# Side-chain swaps in an antibody Fv modelled against 5-formyltetrahydrofolate cyclo-ligase

## The starting interface

The starting design is an antibody Fv that sits against helices and adjoining loops of 5-formyltetrahydrofolate cyclo-ligase from Eubacteriales. All structures and binding outcomes here are computed, not measured.

Target: MKKELRKEIIKKRDKLDYIEKAIKDKKIIQKLKDTKAYKEAKGIFVYIGFGSEINTKILIEDALKDGKEVYVPKVIKKEMVFIKINSLENLVTSSYGILEPIGDKSNFNVDNLGLIVMPGLAFDKQGNRLGYGGGYYDKFLSSNKIDAKKIALAYDFQVLDKVPSEEHDIKIDSIITEDKEIEISNK

Starting design: VH: QVHLEESGGGLVKPGGSLRLSCVASGFNIGDSSMSWIRQAPGKGLEWLSYISRGSDYTSNADSMKGRFTISRDNARSSLYLQVHSLRVEDTAVYYCARLSAGIFYPSPDGFHWGQGTLVTVSS VL: QSALTQPPSASGTPGQRVTISCSGSSSNIGIFGVHWYQQLPGTAPKLLIYSNGERLSGVPDRFSGSRSGTSASLAISGLRSEDEADYYCAAFDNSGNLEVFGTGTKVTVL

Predicted structure:
């Protein structure tokens, strides 16, 4: 069941050692930065890791220093939007304890967007993704015709043989872990 | 009872070498990532080296300049720091430290330092 | 060899509040936050606060931590004579070394 699988993955992720996590997060983000997709992207969408998620603030800092346009998500009235930030200092803690950007209007440039960093709890080599259950990314991507590379960041233990999926779920293009990069076949 | 005991310090001449040891008890060292940190007399703390619980990753501070090598022997419950090409500025108390196994539920047992071993580098 | 910047000293009388600042950068505190160590004379450091404000089990609640941007602070309320120690902030760093420590603050109880 999806619910039990989510609990199992979160439990494993929460047990990562304080320094081990920092090291793995840096390795994962360096591997992403080494990809053609990252190097060529003028703009990126990237979630802000919370709890034991990969600390994507490392990527945000590096991407801003690399001169990339960085867009981070915010949920407004049950709808996900992406807001450009110029600094990690543009992030504030919401009343729900989640980091979010200041502002309320999406201002991304579709022509510049080359990369979407996809969140998730588990992934498989067929490009399926187990999310947190809100469906915001699938809805956003299906409602907006965005032609950007969809790359998932994950720890090795989050890559499973099979992830439960539905026919119209959005597929990811590749997975990067601390040890490897997995390209998803488009057949 | 978690305990870490460093040894192998002492007086050494510049250019010399030492092997520092840290013996762990009260936990399985193989389940922990470990670090070495030093403190020069009257000065602050300086992180030196880290080794993952599986020994599949190590990281060293830039100040080591390739002179220090961290390793471990889980069967002997031991952590090591091999130090080469020692300089006067390497004079310090050297601590081994256990890091927490979990970021969201650290415990006092998961953040533990030994008492340190003194290395003195002098002509 | 970056260091986080702390004042060299702070003092207070018993029962007062003492605050210790820690200044870093977007490459360390801005990404990772801070943790805080207490070092009593002649002893190894002891972790007090992690994740910008979470107290380790057994640490008195008169110790509290906070972060704003690339700076952080440790507050000691209800100051006691046993709080006289050196205090270090620490953070992971994106730019080179895995971890950087603050310059240290000696707290004196008057």
């Amino acid at each position: 069941m999806k619910k039990e699988l989510r609990k199992e993955i979160i439990k494993k992720r929460d047990k990562l050692d304080y320094i081990e996590k920092a090291i793995k997060d840096k390795k994962i983000i360096q591997k992403l930065k080494d990809t053609k997709a990252y190097k060529e992207a003028k703009g990126i969408f990237v979630y802000i890791g919370f709890g034991s998620e990969i600390n994507t603030k490392i990527l945000i800092e590096d991407a801003l220093k690399d001169g990339k346009e960085v867009y981070v998500p915010k949920v407004i009235k049950k709808e996900m939007v992406f807001i450009k930030i110029n600094s990690l200092e543009n992030l504030v803690t919401s009343s729900y304890g989640i980091l979010e950007p200041i502002g309320d209007k999406s201002n991304f440039n579709v022509d510049n967007l080359g990369l979407i960093v996809m969140p998730g709890l588990a992934f498989d080599k067929q490009g399926n993704r187990l999310g947190y259950g809100g469906g915001y990314y699938d809805k956003f991507l299906s409602s907006n015709k965005i032609d950007a590379k969809k790359i998932a960041l994950a720890y090795d233990f989050q890559v499973l043989d099979k992830v439960p999926s539905e026919e119209h779920d959005i597929k990811i293009d590749s997975i990067i872990t601390e040890d490897k990069e997995i390209e998803i076949s488009n057949k | 009872q978690v305990h870490l005991e460093e040894s192998g310090g002492g007086l050494v001449k510049p250019g010399g070498s030492l092997r520092l040891s840290c013996v762990a008890s009260g936990f399985n060292i193989g389940d922990s990532s470990m670090s070495w940190i030093r403190q020069a007399p009257g000065k602050g703390l300086e992180w030196l080296s880290y080794i993952s619980r599986g020994s599949d990753y190590t990281s060293n501070a830039d100040s080591m300049k390739g002179r220090f090598t961290i390793s471990r022997d889980n069967a002997r419950s031991s952590l090591y720091l091999q130090v080469h090409s020692l300089r006067v500025e390497d004079t310090a108390v050297y601590y081994c430290a256990r890091l927490s196994a979990g970021i969201f539920y650290p415990s006092p047992d998961g953040f533990h330092w030994g008492q340190g071993t003194l290395v003195t580098v002098s002509s | 060899q970056s260091a986080l910047t702390q004042p060299p000293s702070a003092s207070g009388t018993p029962g007062q509040r003492v605050t210790i600042s820690c200044s870093g950068s977007s490459s360390n505190i801005g990404i990772f936050g801070v943790h805080w160590y207490q070092q009593l004379p002649g002893t190894a450091p002891k972790l007090l606060i992690y994740s910008n404000g979470e107290r380790l089990s057994g640490v008195p609640d008169r110790f509290s931590g906070s972060r704003s941007g690339t700076s952080a602070s440790l507050a000691i309320s209800g100051l006691r004579s046993e709080d006289e120690a050196d205090y270090y902030c620490a953070a992971f760093d994106n730019s080179g070394n895995l971890e950087v420590f603050g310059t240290g603050t000696k707290v004196t109880v008057l």

Numbering is sequential along each chain. Binder residues are marked VH or VL, and unmarked residues belong to the target.

VH Y50, VH L99 and VL F92 pack against I19, while VH S33 hydrogen-bonds to D17 and VH R53 forms a salt bridge with E20. CDR-H3 reaches toward D14, Y18, G51 and S52, and CDR-L1 lies along K57, I58 and E61. This design is the first running best.

## CDR-H3 and the light-chain loops

In simulations of the complex, the VH L99I, VH G102Y mutant is predicted to bind far less favorably than the running best. It has no reliable pose and is dropped. VH L99 originally rests on I19, and VH G102 skims D14 through D17. A tyrosine may not fit so close to that stretch, although the swaps are not separated here.

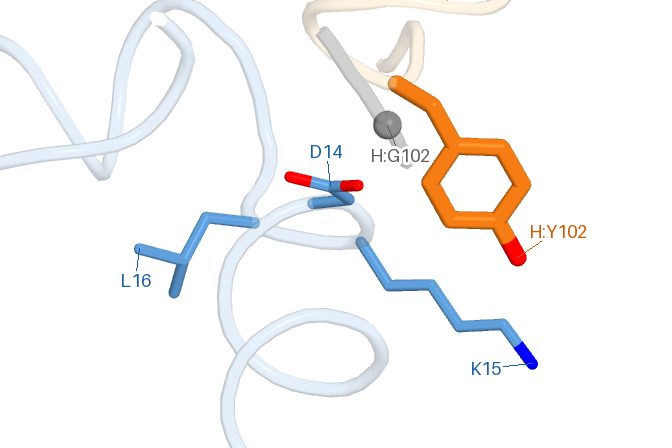
VH G102Y near target D14, K15 and L16, with the old side chain gray, the new one orange and target residues blue. Here and below, any dashes link polar atoms that lie close in one sampled model; the text follows the consensus of the predictions, so the two can differ.

With VL F32H, binding would probably improve. The smaller, more polar ring packs on A22, whereas the phenylalanine lies on I58. VH I103 gains contact with K21 and VL E99 hydrogen-bonds to Y18, so the benefit may come from a resettling of neighboring loops. The swap is kept.

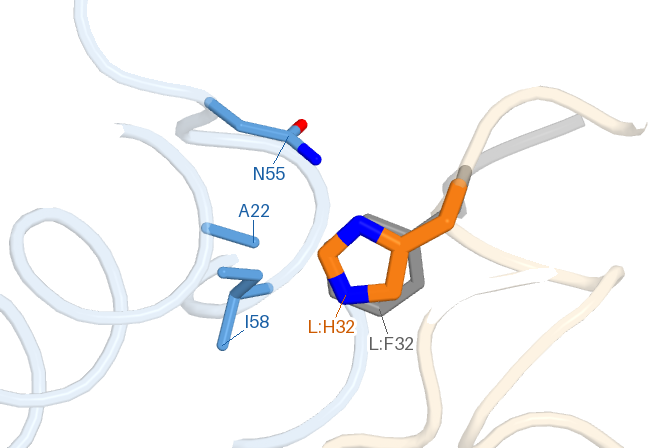
VL F32H with target A22, N55 and I58.

Together, VH A101S, VL I31V and VL N94T probably leave the binder holding the target more tightly. VL T94 retains the backbone hydrogen bond to K26 and adds packing, plausibly through its branched side chain. VL V31 preserves the contacts with N55, K57 and I58, while VH S101 only grazes K15. Elsewhere, VH Y50 gains a hydrogen bond to D17. All three swaps carry forward, with their individual shares unknown.

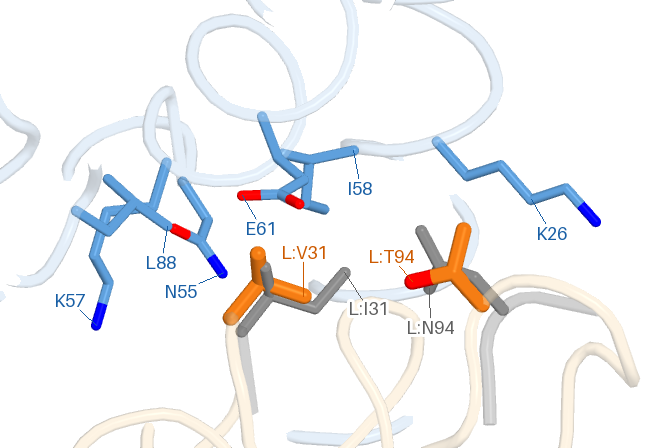
VL I31V and VL N94T among target K26, N55, K57, I58, E61 and L88.

The VH Y57V, VL G30L mutant is predicted to bind more favorably than the running best. VH V57 stays on I23 but gives up the tyrosine's reach to K24 and K27. VL L30 packs on E61 and L88, where glycine hardly makes contact. That added nonpolar packing is a plausible source of the gain, though it is not isolated. Both swaps are retained.

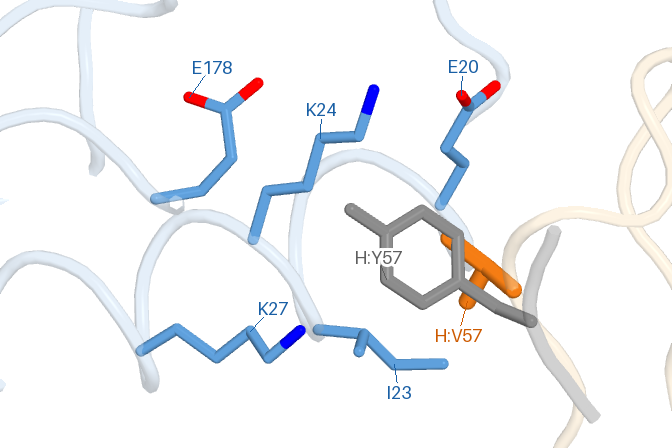
VH Y57V beside target E20, I23, K24, K27 and E178.

## Around target D17 and the CDR-H3 loop

If VH S33D and VL S95Y were introduced, binding would probably be severely compromised. VH D33 replaces a hydrogen bond to D17 with a negative charge near both D17 and E20, which likely repels them. VH Y50 also loses its packing on those residues. VL Y95, like the serine, remains at the fringe near K26. Neither swap is kept.

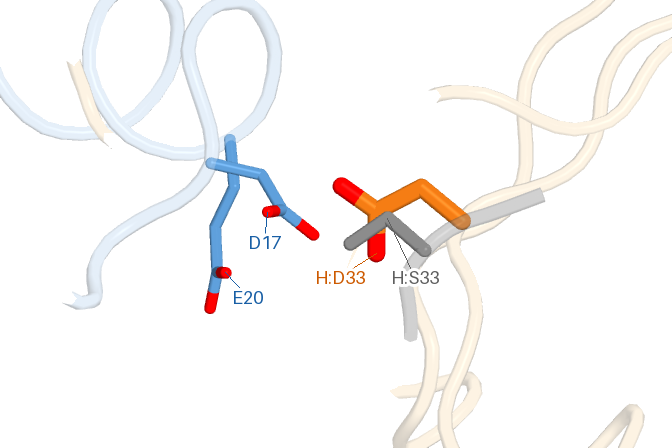
VH S33D next to target D17 and E20.

Combining VH S101G, VH G102A and VL N97H probably leaves the binder much less tightly bound. VH G101 loses the serine's packing on K15, and VH A102 no longer skims D14 through Y18. Glycine may permit a loop shape or close approach that even alanine hinders. VL H97 adds packing and a hydrogen bond at K26, but the mutant is set aside.

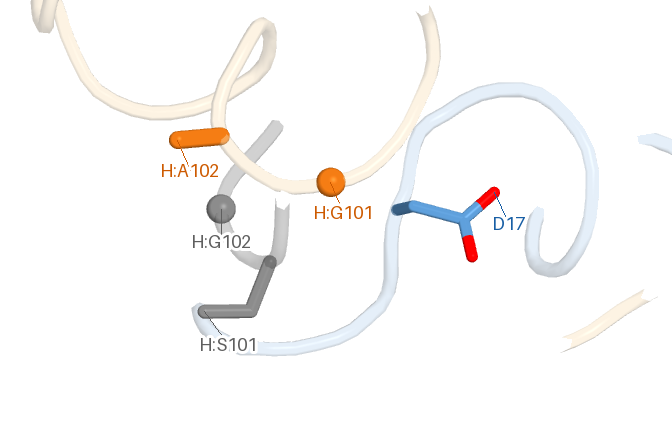
VH G102A and VH S101G near target D17, with the old binder laid onto the new pose.

In simulations, the VH V57E, VH F104V, VL V31R mutant is predicted to bind far less favorably than the running best. No dependable pose emerges, and it is discarded. The original residues pack on I23, G51 and the K57/I58 pair, respectively. Putting charges on two of these packing sites, including an arginine near K57, may be responsible, as may the lost ring.

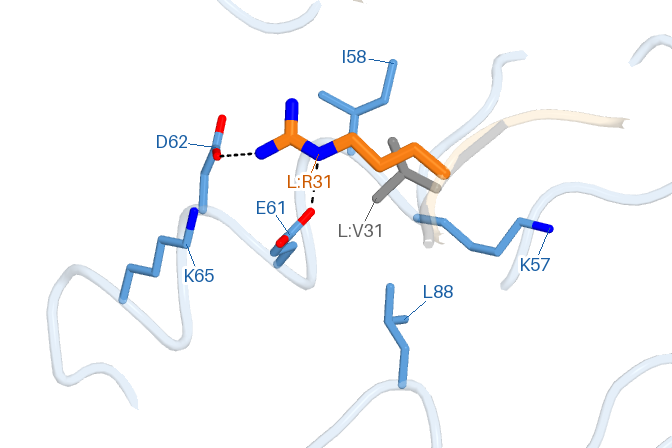
VL V31R among target K57, I58, E61, D62, K65 and L88.

With VH S101A and VH Y105T, predicted binding improves. Restoring alanine at VH 101 reduces the packing on K15 to a light touch. VH T105 just brushes Y18, replacing a tyrosine that by now has no stable target contact. These contacts do not explain the gain. The mutant becomes the running best.

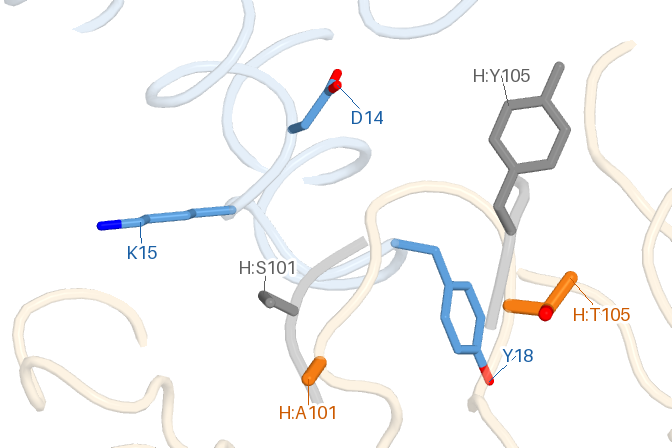
VH S101A and VH Y105T near target D14, K15 and Y18.

The pair VH L99I and VH F104Y probably leaves the binder about as tightly bound. VH I99 packs on D17 and Y18 in place of I19, and VH Y104 keeps a ring on G51. Tolerance of isoleucine here points to VH G102Y as the likelier problem in the first mutant. The running best is unchanged.

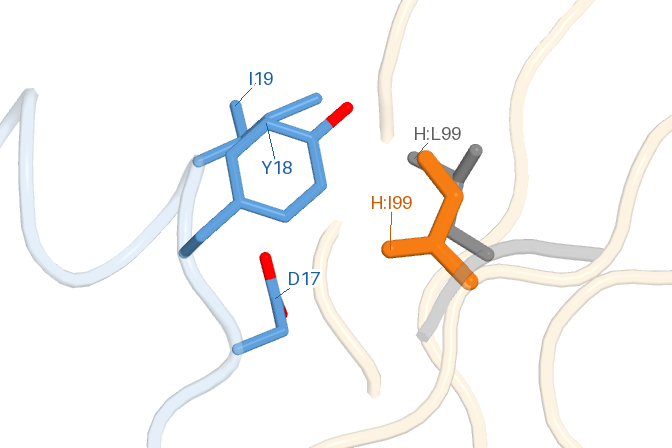
VH L99I with target D17, Y18 and I19.

## CDR-H2 and the edges of the interface

The VH Y50L, VH G102N, VL H32N mutant is computed to bind far less favorably than the running best. VH Y50 spans D17, I19, E20 and I23, hydrogen-bonding to D17 and the E20 backbone. Leucine, lacking both ring and hydroxyl, keeps only I19. VH N102 makes glancing contacts, and VL N32 trades packing on I58 for a hydrogen bond to N55. Losing the tyrosine is a likely contributor, and none of the swaps is retained.

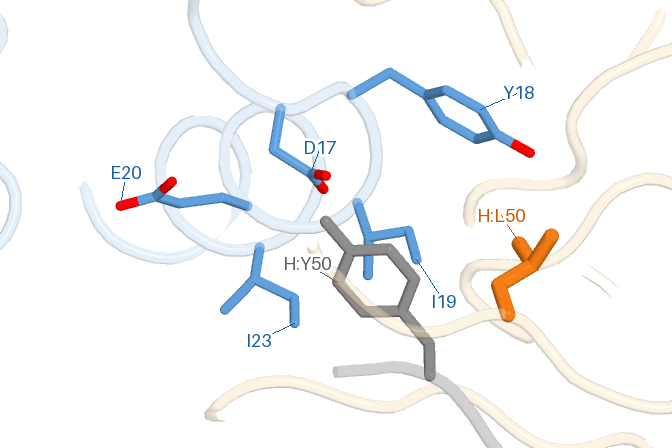
VH Y50L facing target D17, Y18, I19, E20 and I23.

If VH I103K, VL T94Y and VL N97Q were made, binding would probably be compromised. VH I103 nestles among D14, L16, K21, G51 and S52, with a backbone hydrogen bond to L16. Lysine loses that packing, and its backbone pairs with Y18 instead. VL Y94 adds contacts with I58 and D62, and VL Q97 with K26, apparently without compensating. The mutant is dropped.

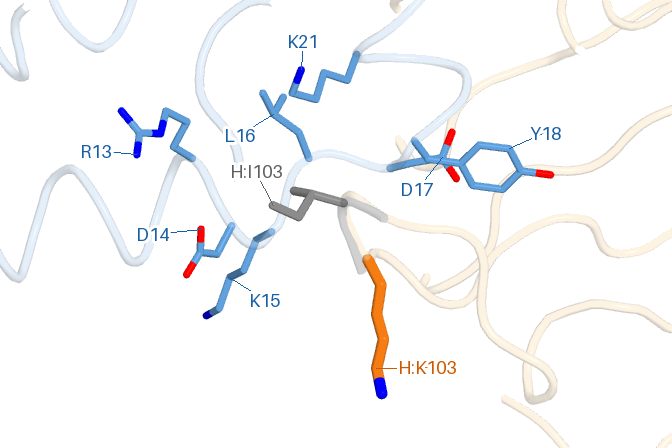
VH I103K beside target R13 through Y18 and K21.

VL S26G with VL E99M probably leaves binding about as tight. VL G26 gives up packing on E61 and a hydrogen bond to K65. VL M99 exchanges the hydrogen bond to Y18 for extra packing on I19. Either these polar contacts matter little or the effects cancel, and the running best stays.

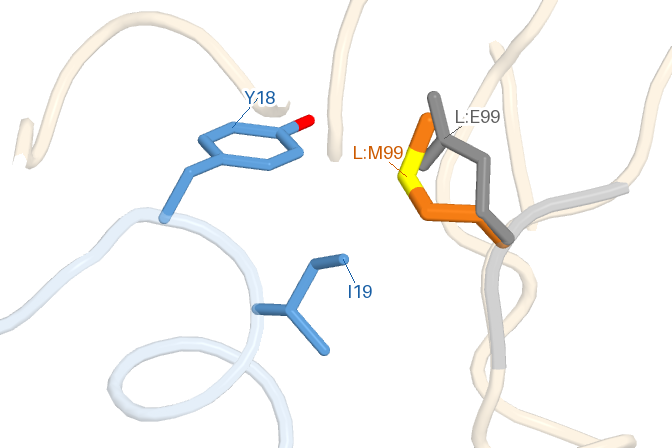
VL E99M with target Y18 and I19.

In simulations, the VH D56L, VH T105V mutant is predicted to bind less favorably than the running best. VH L56 removes a like charge near E20, and VH V105 loses a faint contact with Y18. Neither holds a lasting target contact, so the interface offers little explanation, though exposed nonpolar groups may be a liability. Neither is kept.

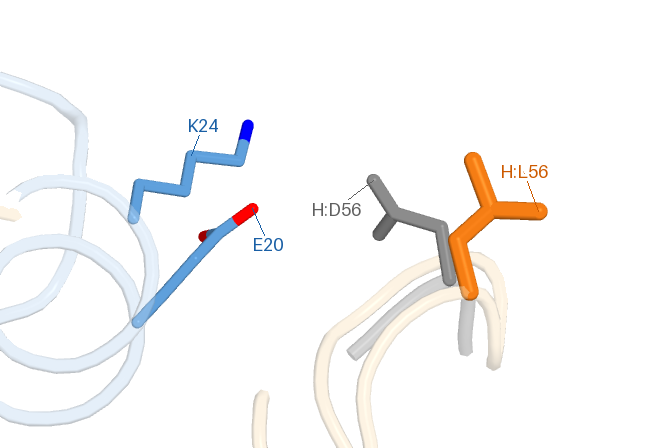
VH D56L near target E20 and K24.

With VH F104Y alone, binding would probably be almost untouched. The ring's contact with G51 becomes lighter, VH I103 loses its backbone bond to L16, and VH F111 picks up Y18. The added hydroxyl appears to bring no benefit, so phenylalanine stays.

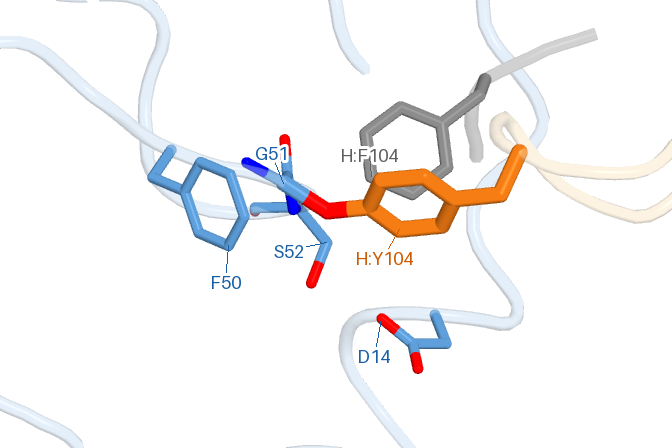
VH F104Y near target D14, F50, G51 and S52, with the old binder laid onto the new pose.

VH Y50G with VH T105S probably leaves the binder far less tightly bound. VH G50 only grazes I19, the pose shifts, and VH W47 comes off I19. VH S105 is as peripheral as the threonine. As with leucine at VH 50, the tyrosine's lost packing and hydrogen bonds are the likely cause. The mutant is set aside.

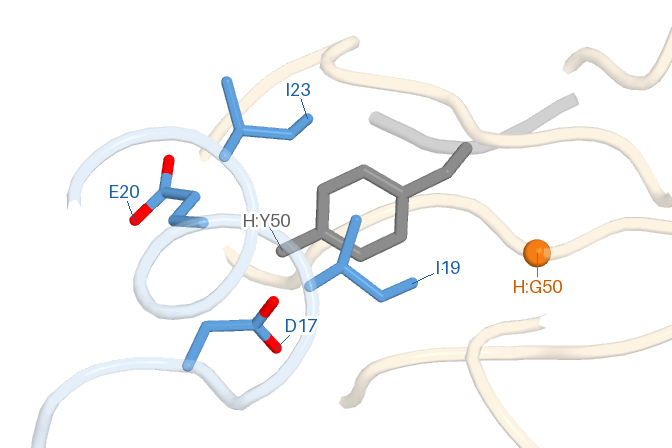
VH Y50G facing target D17, I19, E20 and I23.

The VL S95N mutant is predicted to bind far less favorably than the running best and is not kept. Serine and asparagine both make only marginal contact with K26, and the small packing shifts in VH do not account for the loss. CDR-L3 may need a small residue here to hold its shape. The earlier loss with VH S33D and VL S95Y therefore cannot be assigned to charge alone.

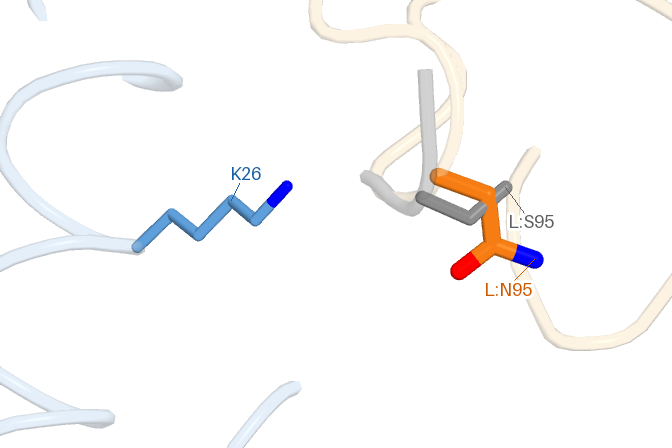
VL S95N beside target K26.

## The interface as a whole

The best design overall carries VH Y57V and VH Y105T, with VL G30L, VL I31V, VL F32H and VL N94T. It has a confidently modelled interface and is predicted to bind far better than the start.

Final design: VH: QVHLEESGGGLVKPGGSLRLSCVASGFNIGDSSMSWIRQAPGKGLEWLSYISRGSDVTSNADSMKGRFTISRDNARSSLYLQVHSLRVEDTAVYYCARLSAGIFTPSPDGFHWGQGTLVTVSS VL: QSALTQPPSASGTPGQRVTISCSGSSSNILVHGVHWYQQLPGTAPKLLIYSNGERLSGVPDRFSGSRSGTSASLAISGLRSEDEADYYCAAFDTSGNLEVFGTGTKVTVL

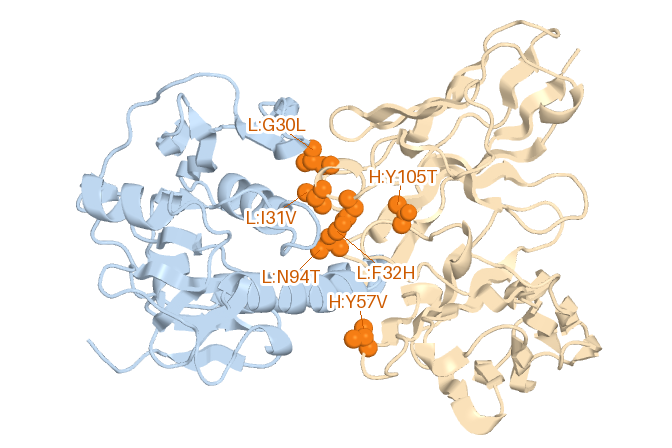
The whole final complex, with the target pale blue, the binder pale orange and side chains that differ from the start as orange spheres.

The predictions favor nonpolar cover over I19 and I23, edged with uncharged hydrogen-bonding groups for D17 and E20. Tyrosine at VH 50 supplies both, supported by VH S33, VH W47, VH V57, VH L99 and VL F92. In CDR-H3, they favor glycine at VH 102, a branched nonpolar residue at VH 103 and an aromatic ring at VH 104. In the light chain, they favor aliphatic residues at VL 30 and VL 31 against K57, I58, E61 and L88, histidine at VL 32, threonine at VL 94 against K26, and serine at VL 95.

Changes to avoid, on these predictions, are shrinking VH Y50, enlarging VH G102 or VL S95, placing an acid at VH 33, and putting charges on packing sites. Of these, only the VL 95 penalty is shown by a single swap, and the rest are inferred from combined mutants.